User: A phenylalanine beside two glutamates on a helix marks this site on TsaE, a tRNA threonylcarbamoyladenosine biosynthesis protein from the Terrabacteria group.

Target: MKYIFISKSSEETKRVAERLAGFLFPGAVITLDGPLGSGKTTFVGGVAKGLDILERVISPTFNIMKCYFEARLPMFHIDAYRLENRDSELGLEEFIEGEGVTLIEWPDYIKPLIPASHLRIVIKALDENSRRITFENIGSAYEQVIKSLKETENV

Starting 63-residue minibinder: MSSLEIQKELIEEMAKSSPKKSKKLKKELMREIPKSRPSKEEFNEISSYFYKNLGVVLLIEVQ

Computed backbone of the complex, before any changes:
């Protein structure tokens, strides 16, 4: 199942991500695909707000993962850009397989660690301010999440 | 035994174990960290202990 949302600003991107956070559950895994500057970290900031995270979300540019435990659900923000595809011995799978919400930027760099069932998000720039955000259920666990998010489009 | 004490014991055991056993212990450590839901200060203590005993940096930061 796929859902396509057209965002016209970074604020709209944050708001749809915040709404999505309301439907996430312990152990949810989300991948974020898109080029540099596409809005991946902005999207993570929206999810963080929806999880009642008070800290500012910035890309883990030199860290692999940032963990936010003071939240409605723990959030694990992974930026895999600096990882090689074969670096599975870092122990990240124990967080990904855990009971937090995991958001993964640049998921192709850690593809073996990504669960068969996950929510795939693709962000493409349409112009300077507009983005096409595609939400895709991979496997079986995220169809209801996508349906619920789609129902909020007219609110 | 507190979760921090468990984590320190795992690190100490890793430092004196074979590579195969140390890999299993690291998996246990990585499972224990999120369960403990550490504050930033608690995690910094564990991260420093890991470095002191193993000479390797954890690539994880708690906010």
């Amino acid at each position: 199942m796929k859902y396509i949302f057209i965002s016209k600003s970074s604020e709209e991107t944050k708001r749809v991500a915040e709404r999505l956070a309301g439907f996430l559950f312990p152990g949810a895994v989300i991948t974020l695909d898109g080029p540099l500057g596409s809005g991946k970290t902005t999207f993570v900031g929206g999810v963080a707000k929806g999880l009642d995270i008070l800290e500012r979300v910035i890309s883990p540019t030199f860290n692999i993962m940032k963990c936010y435990f003071e939240a409605r659900l723990p959030m694990f923000h992974i930026d895999a850009y600096r990882l090689e595809n074969r670096d599975s011995e870092l122990g990240l799978e124990e967080f990904i397989e855990g009971e937090g919400v995991t958001l993964i930027e640049w998921p192709d760099y850690i593809k073996p660690l990504i669960p068969a069932s996950h929510l795939r998000i693709v962000i493409k720039a349409l112009d300077e301010n507009s983005r096409r955000i595609t939400f895709e259920n991979i496997g079986s666990a995220y169809e209801q999440v996508i349906k619920s998010l789609k129902e909020t489009e007219n609110v | 035994m507190s979760s921090l004490e468990i984590q320190k014991e795992l690190i100490e055991e890793m430092a004196k174990s074979s590579p195969k056993k140390s890999k299993k212990l690291k998996k246990e450590l990585m499972r224990e960290i999120p369960k403990s839901r550490p504050s930033k200060e608690e995690f910094n203590e564990i991260s420093s202990y890991f470095y002191k005993n193993l000479g390797v940096v954890l690539l994880i930061e708690v906010q």

How do they meet?

Expert: The binder's second helix lies against target Glu94 and Phe95, the following loop covers target Phe69, and the binder's C-terminal strand pairs with a target strand. All structures and binding effects here are computed, not measured, and may be mistaken.

User: Binder Met30, in the second helix, touches target Gly91, Glu94 and Phe95. Does p.Met30Phe make the binder stick better?

Expert: Yes, predicted binding improves, and this becomes the reference, the design to beat. The ring keeps target Gly91 and Glu94 and trades Phe95 for Leu90. A flat face may fit well over glycine, which has no side chain.

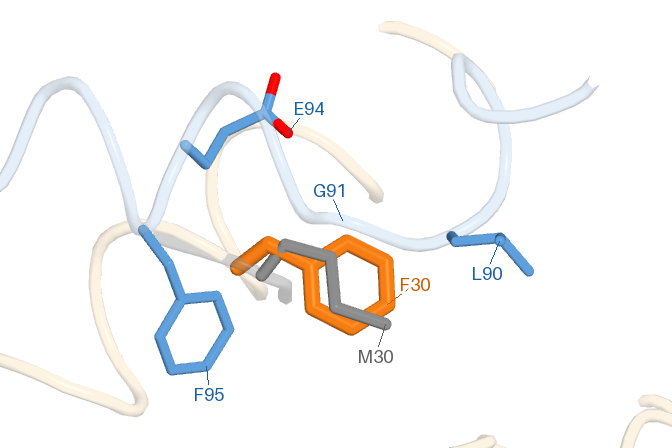
The p.Met30Phe swap, old side chain gray and new orange, with target Leu90, Gly91, Glu94 and Phe95 in blue. The close-ups each come from a single predicted structure, whose polar contacts are dashed; some don't hold up in repeat predictions, and the text doesn't count them.

User: Binder Ile33, a turn along, rests on target Phe95. Which way does affinity move with p.Ile33Thr?

Expert: Sharply downward in the prediction, with no reliable bound arrangement. Threonine is also branched, but it is smaller and polar, so it probably covers the aromatic ring poorly.

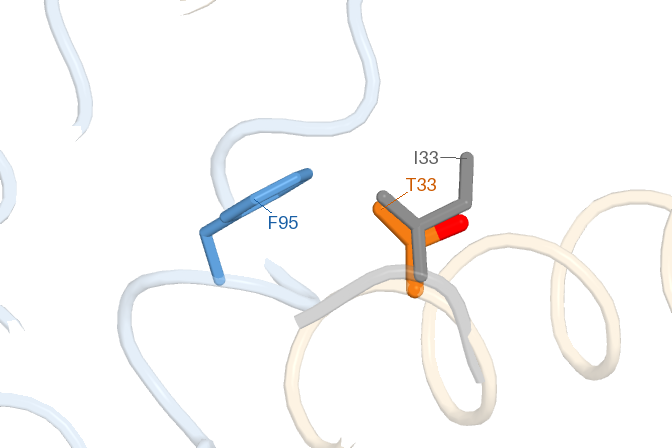
The p.Ile33Thr swap beside target Phe95.

User: Binder Lys26, on that helix, forms a salt bridge with target Glu89. Binder Leu59, just before the strand, touches target Ile64 and bonds to its backbone. True or false: p.Lys26His with p.Leu59Asn would outperform the reference.

Expert: False, it is predicted to underperform. Asn59 keeps those contacts and adds a backbone bond to target Met65, while His26 only grazes target Ser88 through Gly91. Lost charge or lost hydrophobic surface could be responsible.

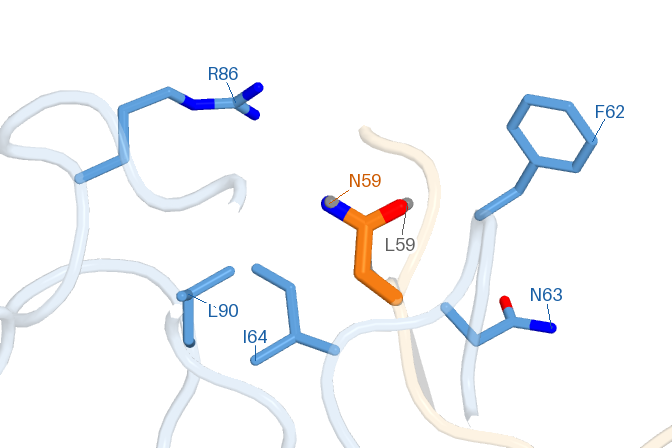
The p.Leu59Asn swap among target Asn63, Ile64 and Leu90.

User: Binder Glu61, in the strand, hydrogen-bonds to target Asn63, touches Lys66 and pairs backbones with Met65 and Cys67. Does p.Glu61Asp help, combined with p.Lys26Leu at the bridge to target Glu89?

Expert: No, modelled binding is far worse, and the binder's placement is uncertain. Leucine cannot form a salt bridge and aspartate has less reach, but this round cannot separate their effects.

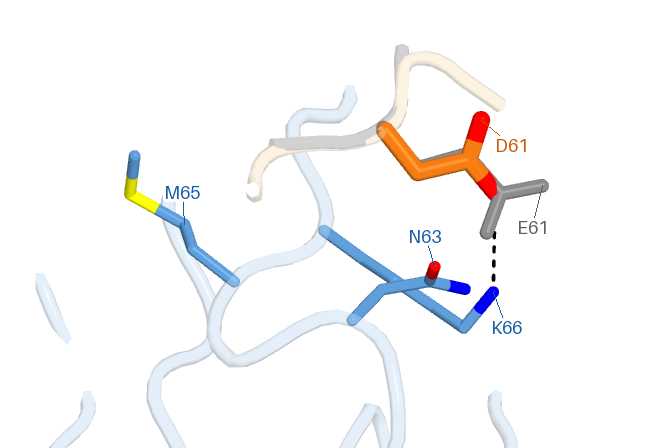
The p.Glu61Asp swap with target Asn63, Met65 and Lys66.

User: Binder Ile60 reaches from the strand to target Met65 and Phe95. Where does p.Ile60Ser take affinity?

Expert: Far downward, as computed, leaving no dependable docking. A small polar serine probably leaves a gap between those hydrophobic side chains.

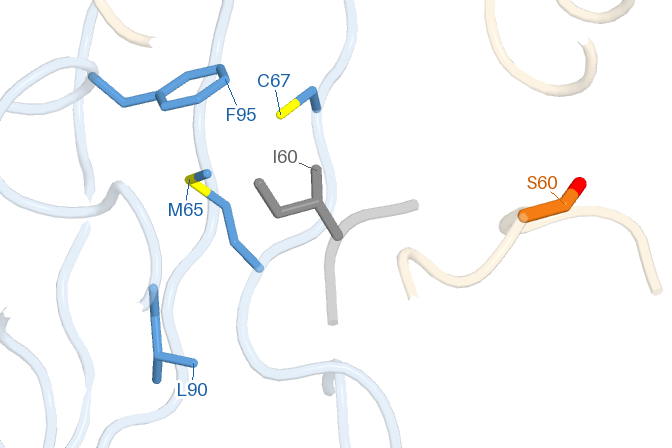
The p.Ile60Ser swap among target Met65, Cys67, Leu90 and Phe95.

User: Binder Arg37, in the loop, lies against target Phe69 and Pro74 and hydrogen-bonds to the backbone of Phe69 and Ala71. True or false: p.Arg37Trp would beat the reference.

Expert: False, it is expected to bind far worse, and no convincing complex emerges. The rigid indole probably cannot follow arginine's path to those backbone atoms.

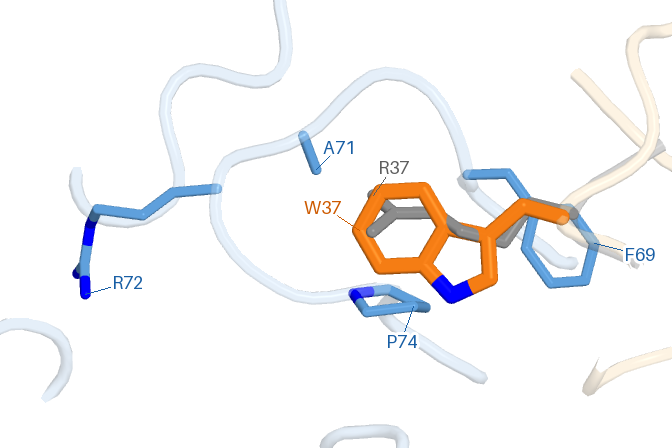
The p.Arg37Trp swap near target Phe69, Ala71, Arg72 and Pro74.

User: Take binder Arg37 on that target loop again, and Glu61 on the target strand. Does p.Arg37Met with p.Glu61Gln tighten binding?

Expert: No, predicted binding weakens. Met37 still touches target Phe69 and Pro74, without the hydrogen bonds. Gln61 keeps the backbone pairing but loses the bond to target Asn63 and the Lys66 contact. Either set of losses might matter.

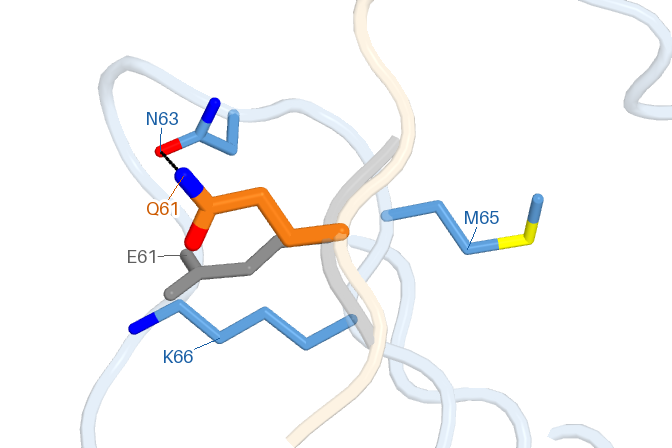
The p.Glu61Gln swap with target Asn63, Met65 and Lys66.

User: Binder Phe30 covers target Leu90, Gly91 and Glu94. Which direction does affinity go with p.Phe30Tyr?

Expert: Steeply downward in the model, with no trustworthy placement. The only addition is a hydroxyl, which may lack room or a hydrogen-bond partner there.

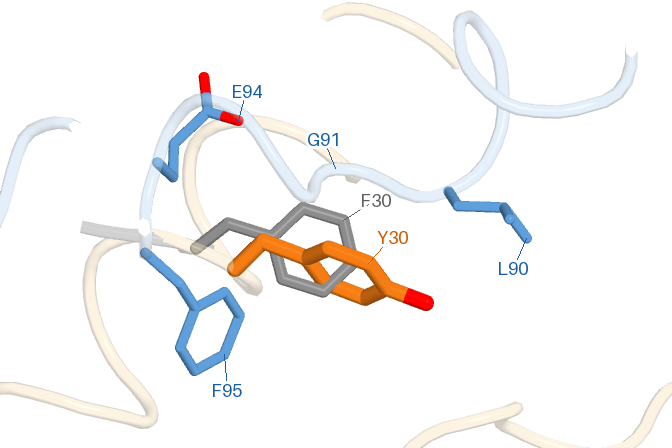
The p.Phe30Tyr swap facing target Leu90, Gly91, Glu94 and Phe95.

User: The binder's terminal Gln63 touches target Lys66 and Tyr68 and pairs backbones with Cys67. True or false: p.Gln63Val would outperform the reference.

Expert: True, it is predicted to bind better, so Val63 joins Phe30 in the reference. It keeps those contacts and adds target Glu55. Valine favors extended backbones, which may steady the end of the strand.

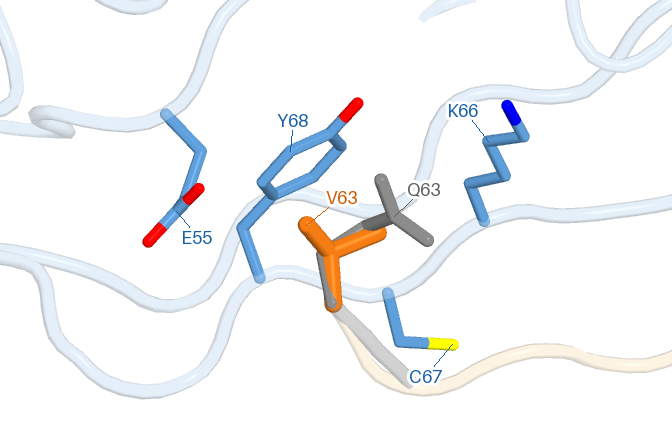
The p.Gln63Val swap with target Glu55, Lys66, Cys67 and Tyr68.

User: Binder Leu59 now touches target Ile64 and bonds to the backbones of Ile64 and Met65. Does p.Leu59Pro improve the grip?

Expert: No, predicted binding stays roughly level, and Leu59 remains. Proline has no amide hydrogen and loses the bond to target Ile64, but it gains contact with Leu90, while binder Arg31 gains a salt bridge to target Glu94. These changes may cancel.

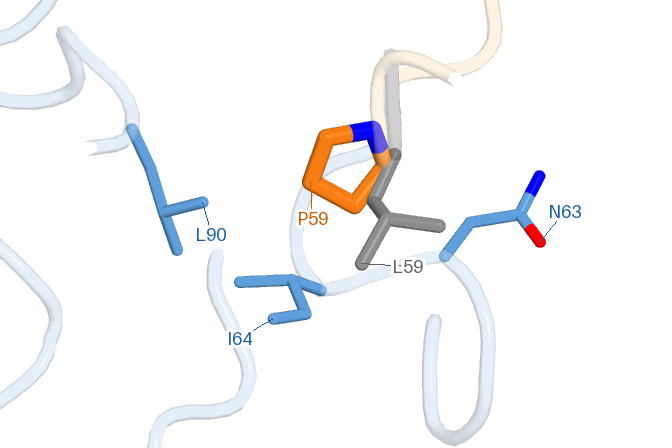
The p.Leu59Pro swap near target Asn63, Ile64 and Leu90.

User: In this reference, binder Phe30 touches target Gly91 and Glu94, and binder Glu61 still meets target Asn63 and Lys66. Where does affinity move with p.Phe30Val plus p.Glu61Gln?

Expert: Far downward in the prediction, with no settled binding position. Valine may be too short to replace the ring, though neither swap is tested alone.

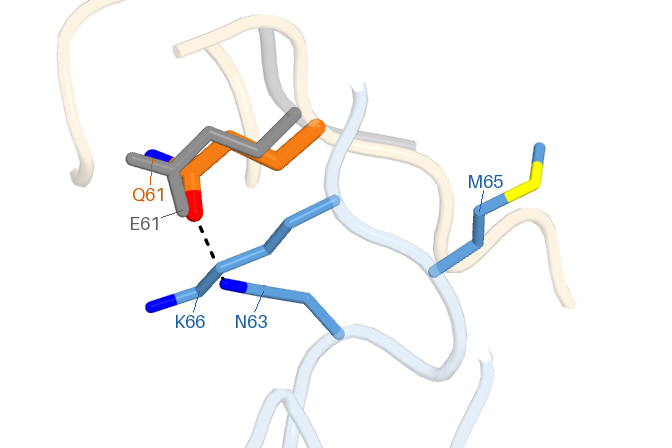
The p.Glu61Gln swap beside target Asn63, Met65 and Lys66.

User: Binder Ile33 still rests on target Phe95. True or false: p.Ile33Val would beat the reference.

Expert: False, computed binding falls far short, and the complex is poorly defined. Valine is hydrophobic but one carbon smaller, suggesting that reach matters, which could also explain the threonine result.

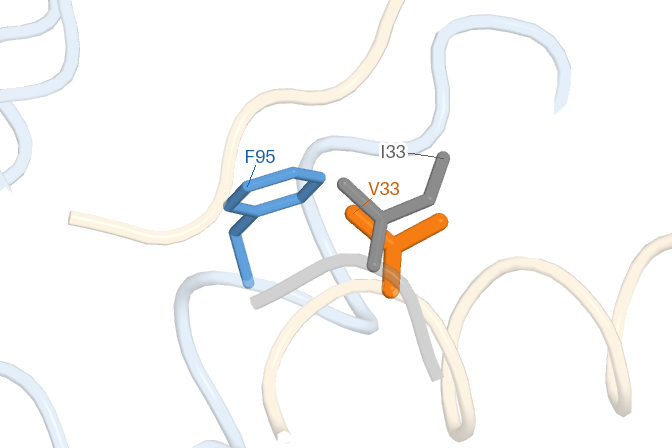
The p.Ile33Val swap beside target Phe95.

User: At that same contact with target Phe95, does p.Ile33Asn make the binder hold better?

Expert: No, predicted binding is much worse, without a credible docked structure. A polar amide is probably a poor substitute for isoleucine's hydrocarbon against the ring.

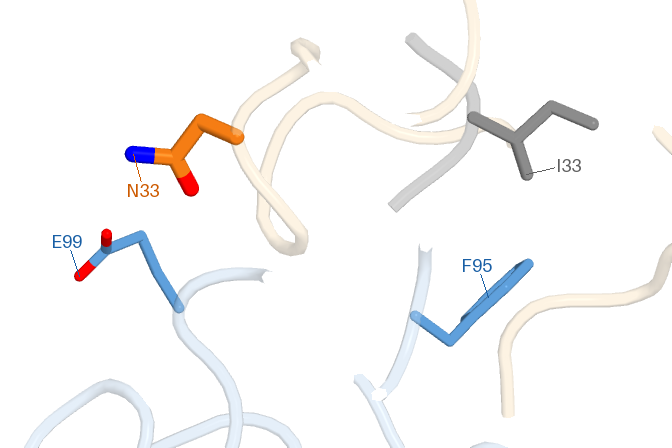
The p.Ile33Asn swap with target Phe95 and Glu99.

User: Binder Glu61 meets target Asn63 and Lys66, besides pairing backbones. Which way does p.Glu61Ser move affinity?

Expert: Nowhere much, by prediction, so Glu61 stays. Serine keeps only the backbone bonds to target Met65 and Cys67, and binder Lys26 loses its bridge to target Glu89. The backbone seems to do the main work at position 61, hinting that the accompanying swaps mattered in the aspartate and glutamine rounds.

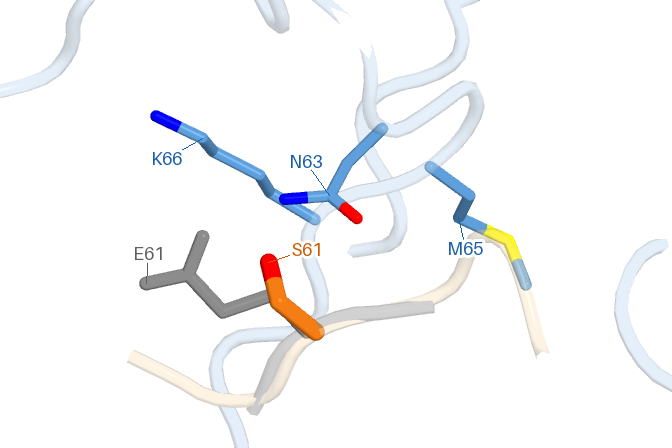
The p.Glu61Ser swap with target Asn63, Met65 and Lys66.

User: Binder Phe30 sits on target Gly91 and Glu94. True or false: with Val63 present, the reversion p.Phe30Met would outperform the reference.

Expert: False, it is expected to bind less well. Methionine touches the same residues. Binder Lys27 and Arg31 gain salt bridges to target Glu94, while binder Lys26 loses its own. These contacts do not clearly explain the drop; the rigid ring may simply fit better.

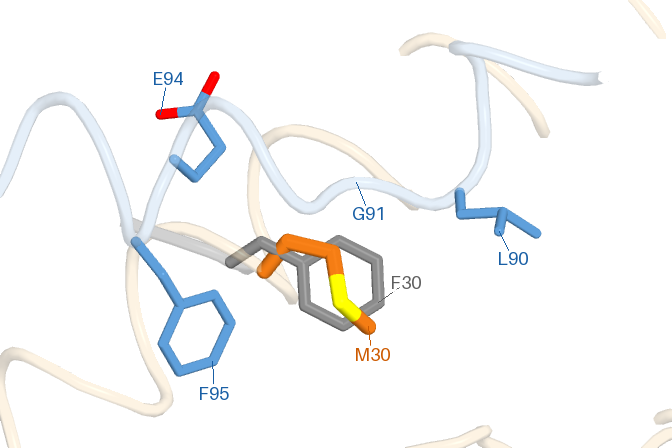
The p.Phe30Met swap facing target Leu90, Gly91, Glu94 and Phe95.

User: Binder Arg31, in the second helix, leans on target Glu94. Does p.Arg31Val strengthen binding?

Expert: No, modelled binding is far weaker, and no reliable placement remains. Valine removes reach and positive charge near an acidic patch and suits helices poorly, any of which could contribute.

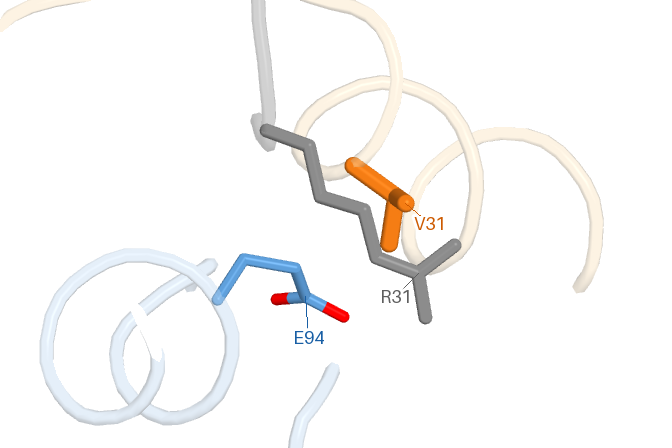
The p.Arg31Val swap beside target Glu94.

User: Binder Lys26 holds target Glu89 through a salt bridge and a bond to its backbone. Binder Ser48, in the third helix, has no lasting target contact. Where does affinity go with p.Lys26Gln plus p.Ser48Asp?

Expert: Upward in the prediction, and both swaps enter the reference. Gln26 merely brushes target Leu90, and Asp48 makes no consistent contact. Elsewhere, binder Lys27 trades packing on target Glu94 for salt bridges to Glu93 and Glu94, binder Phe50 reaches target Leu90, and binder Ile60 leaves target Phe95. The benefit may be an indirect rearrangement, and neither swap can be credited alone.

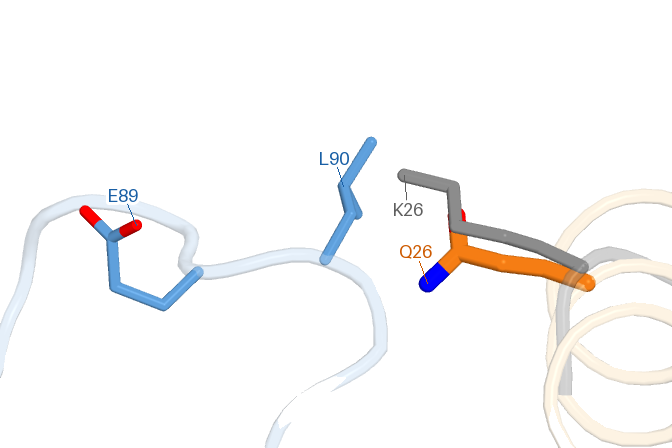
The p.Lys26Gln swap near target Glu89 and Leu90.

User: Which design is best overall?

Expert: The one carrying p.Lys26Gln, p.Met30Phe, p.Ser48Asp and p.Gln63Val. Its predicted binding is far better than the start's, and its interface is confidently modelled.

Sequence: MSSLEIQKELIEEMAKSSPKKSKKLQKELFREIPKSRPSKEEFNEISDYFYKNLGVVLLIEVV

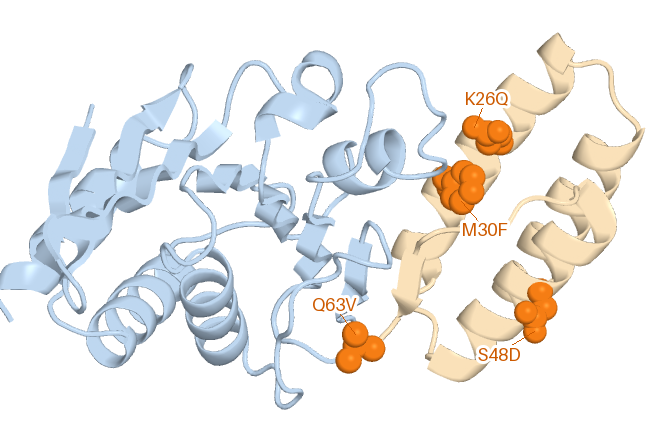
The whole final complex, with the target pale blue, the binder pale orange and side chains changed from the start as orange spheres.

User: What does this target want from a binder?

Expert: The predictions favor closely fitted hydrophobic side chains: binder Phe30 over target Leu90, Gly91 and Glu94, binder Ile33 on target Phe95, and binder Ile60 on target Met65. Around them, they favor long, positive side chains, with binder Arg31 at target Glu94 and binder Arg37 along target Phe69 and Pro74. Binder Lys27 also meets the acidic patch, and binder Pro34, Pro38 and Val62 cover target Phe69, though no swap tests these.

They also favor backbone pairing from binder positions 59, 61 and 63 to target Ile64, Met65 and Cys67, ending in valine. On the binder, proline at 59 and serine at 61 are tolerated, and lysine at 26 is dispensable, at least as glutamine alongside Asp48. The predictions argue against smaller or polar residues at 33 and 60, tyrosine or a return to methionine at 30, valine at 31 and tryptophan at 37.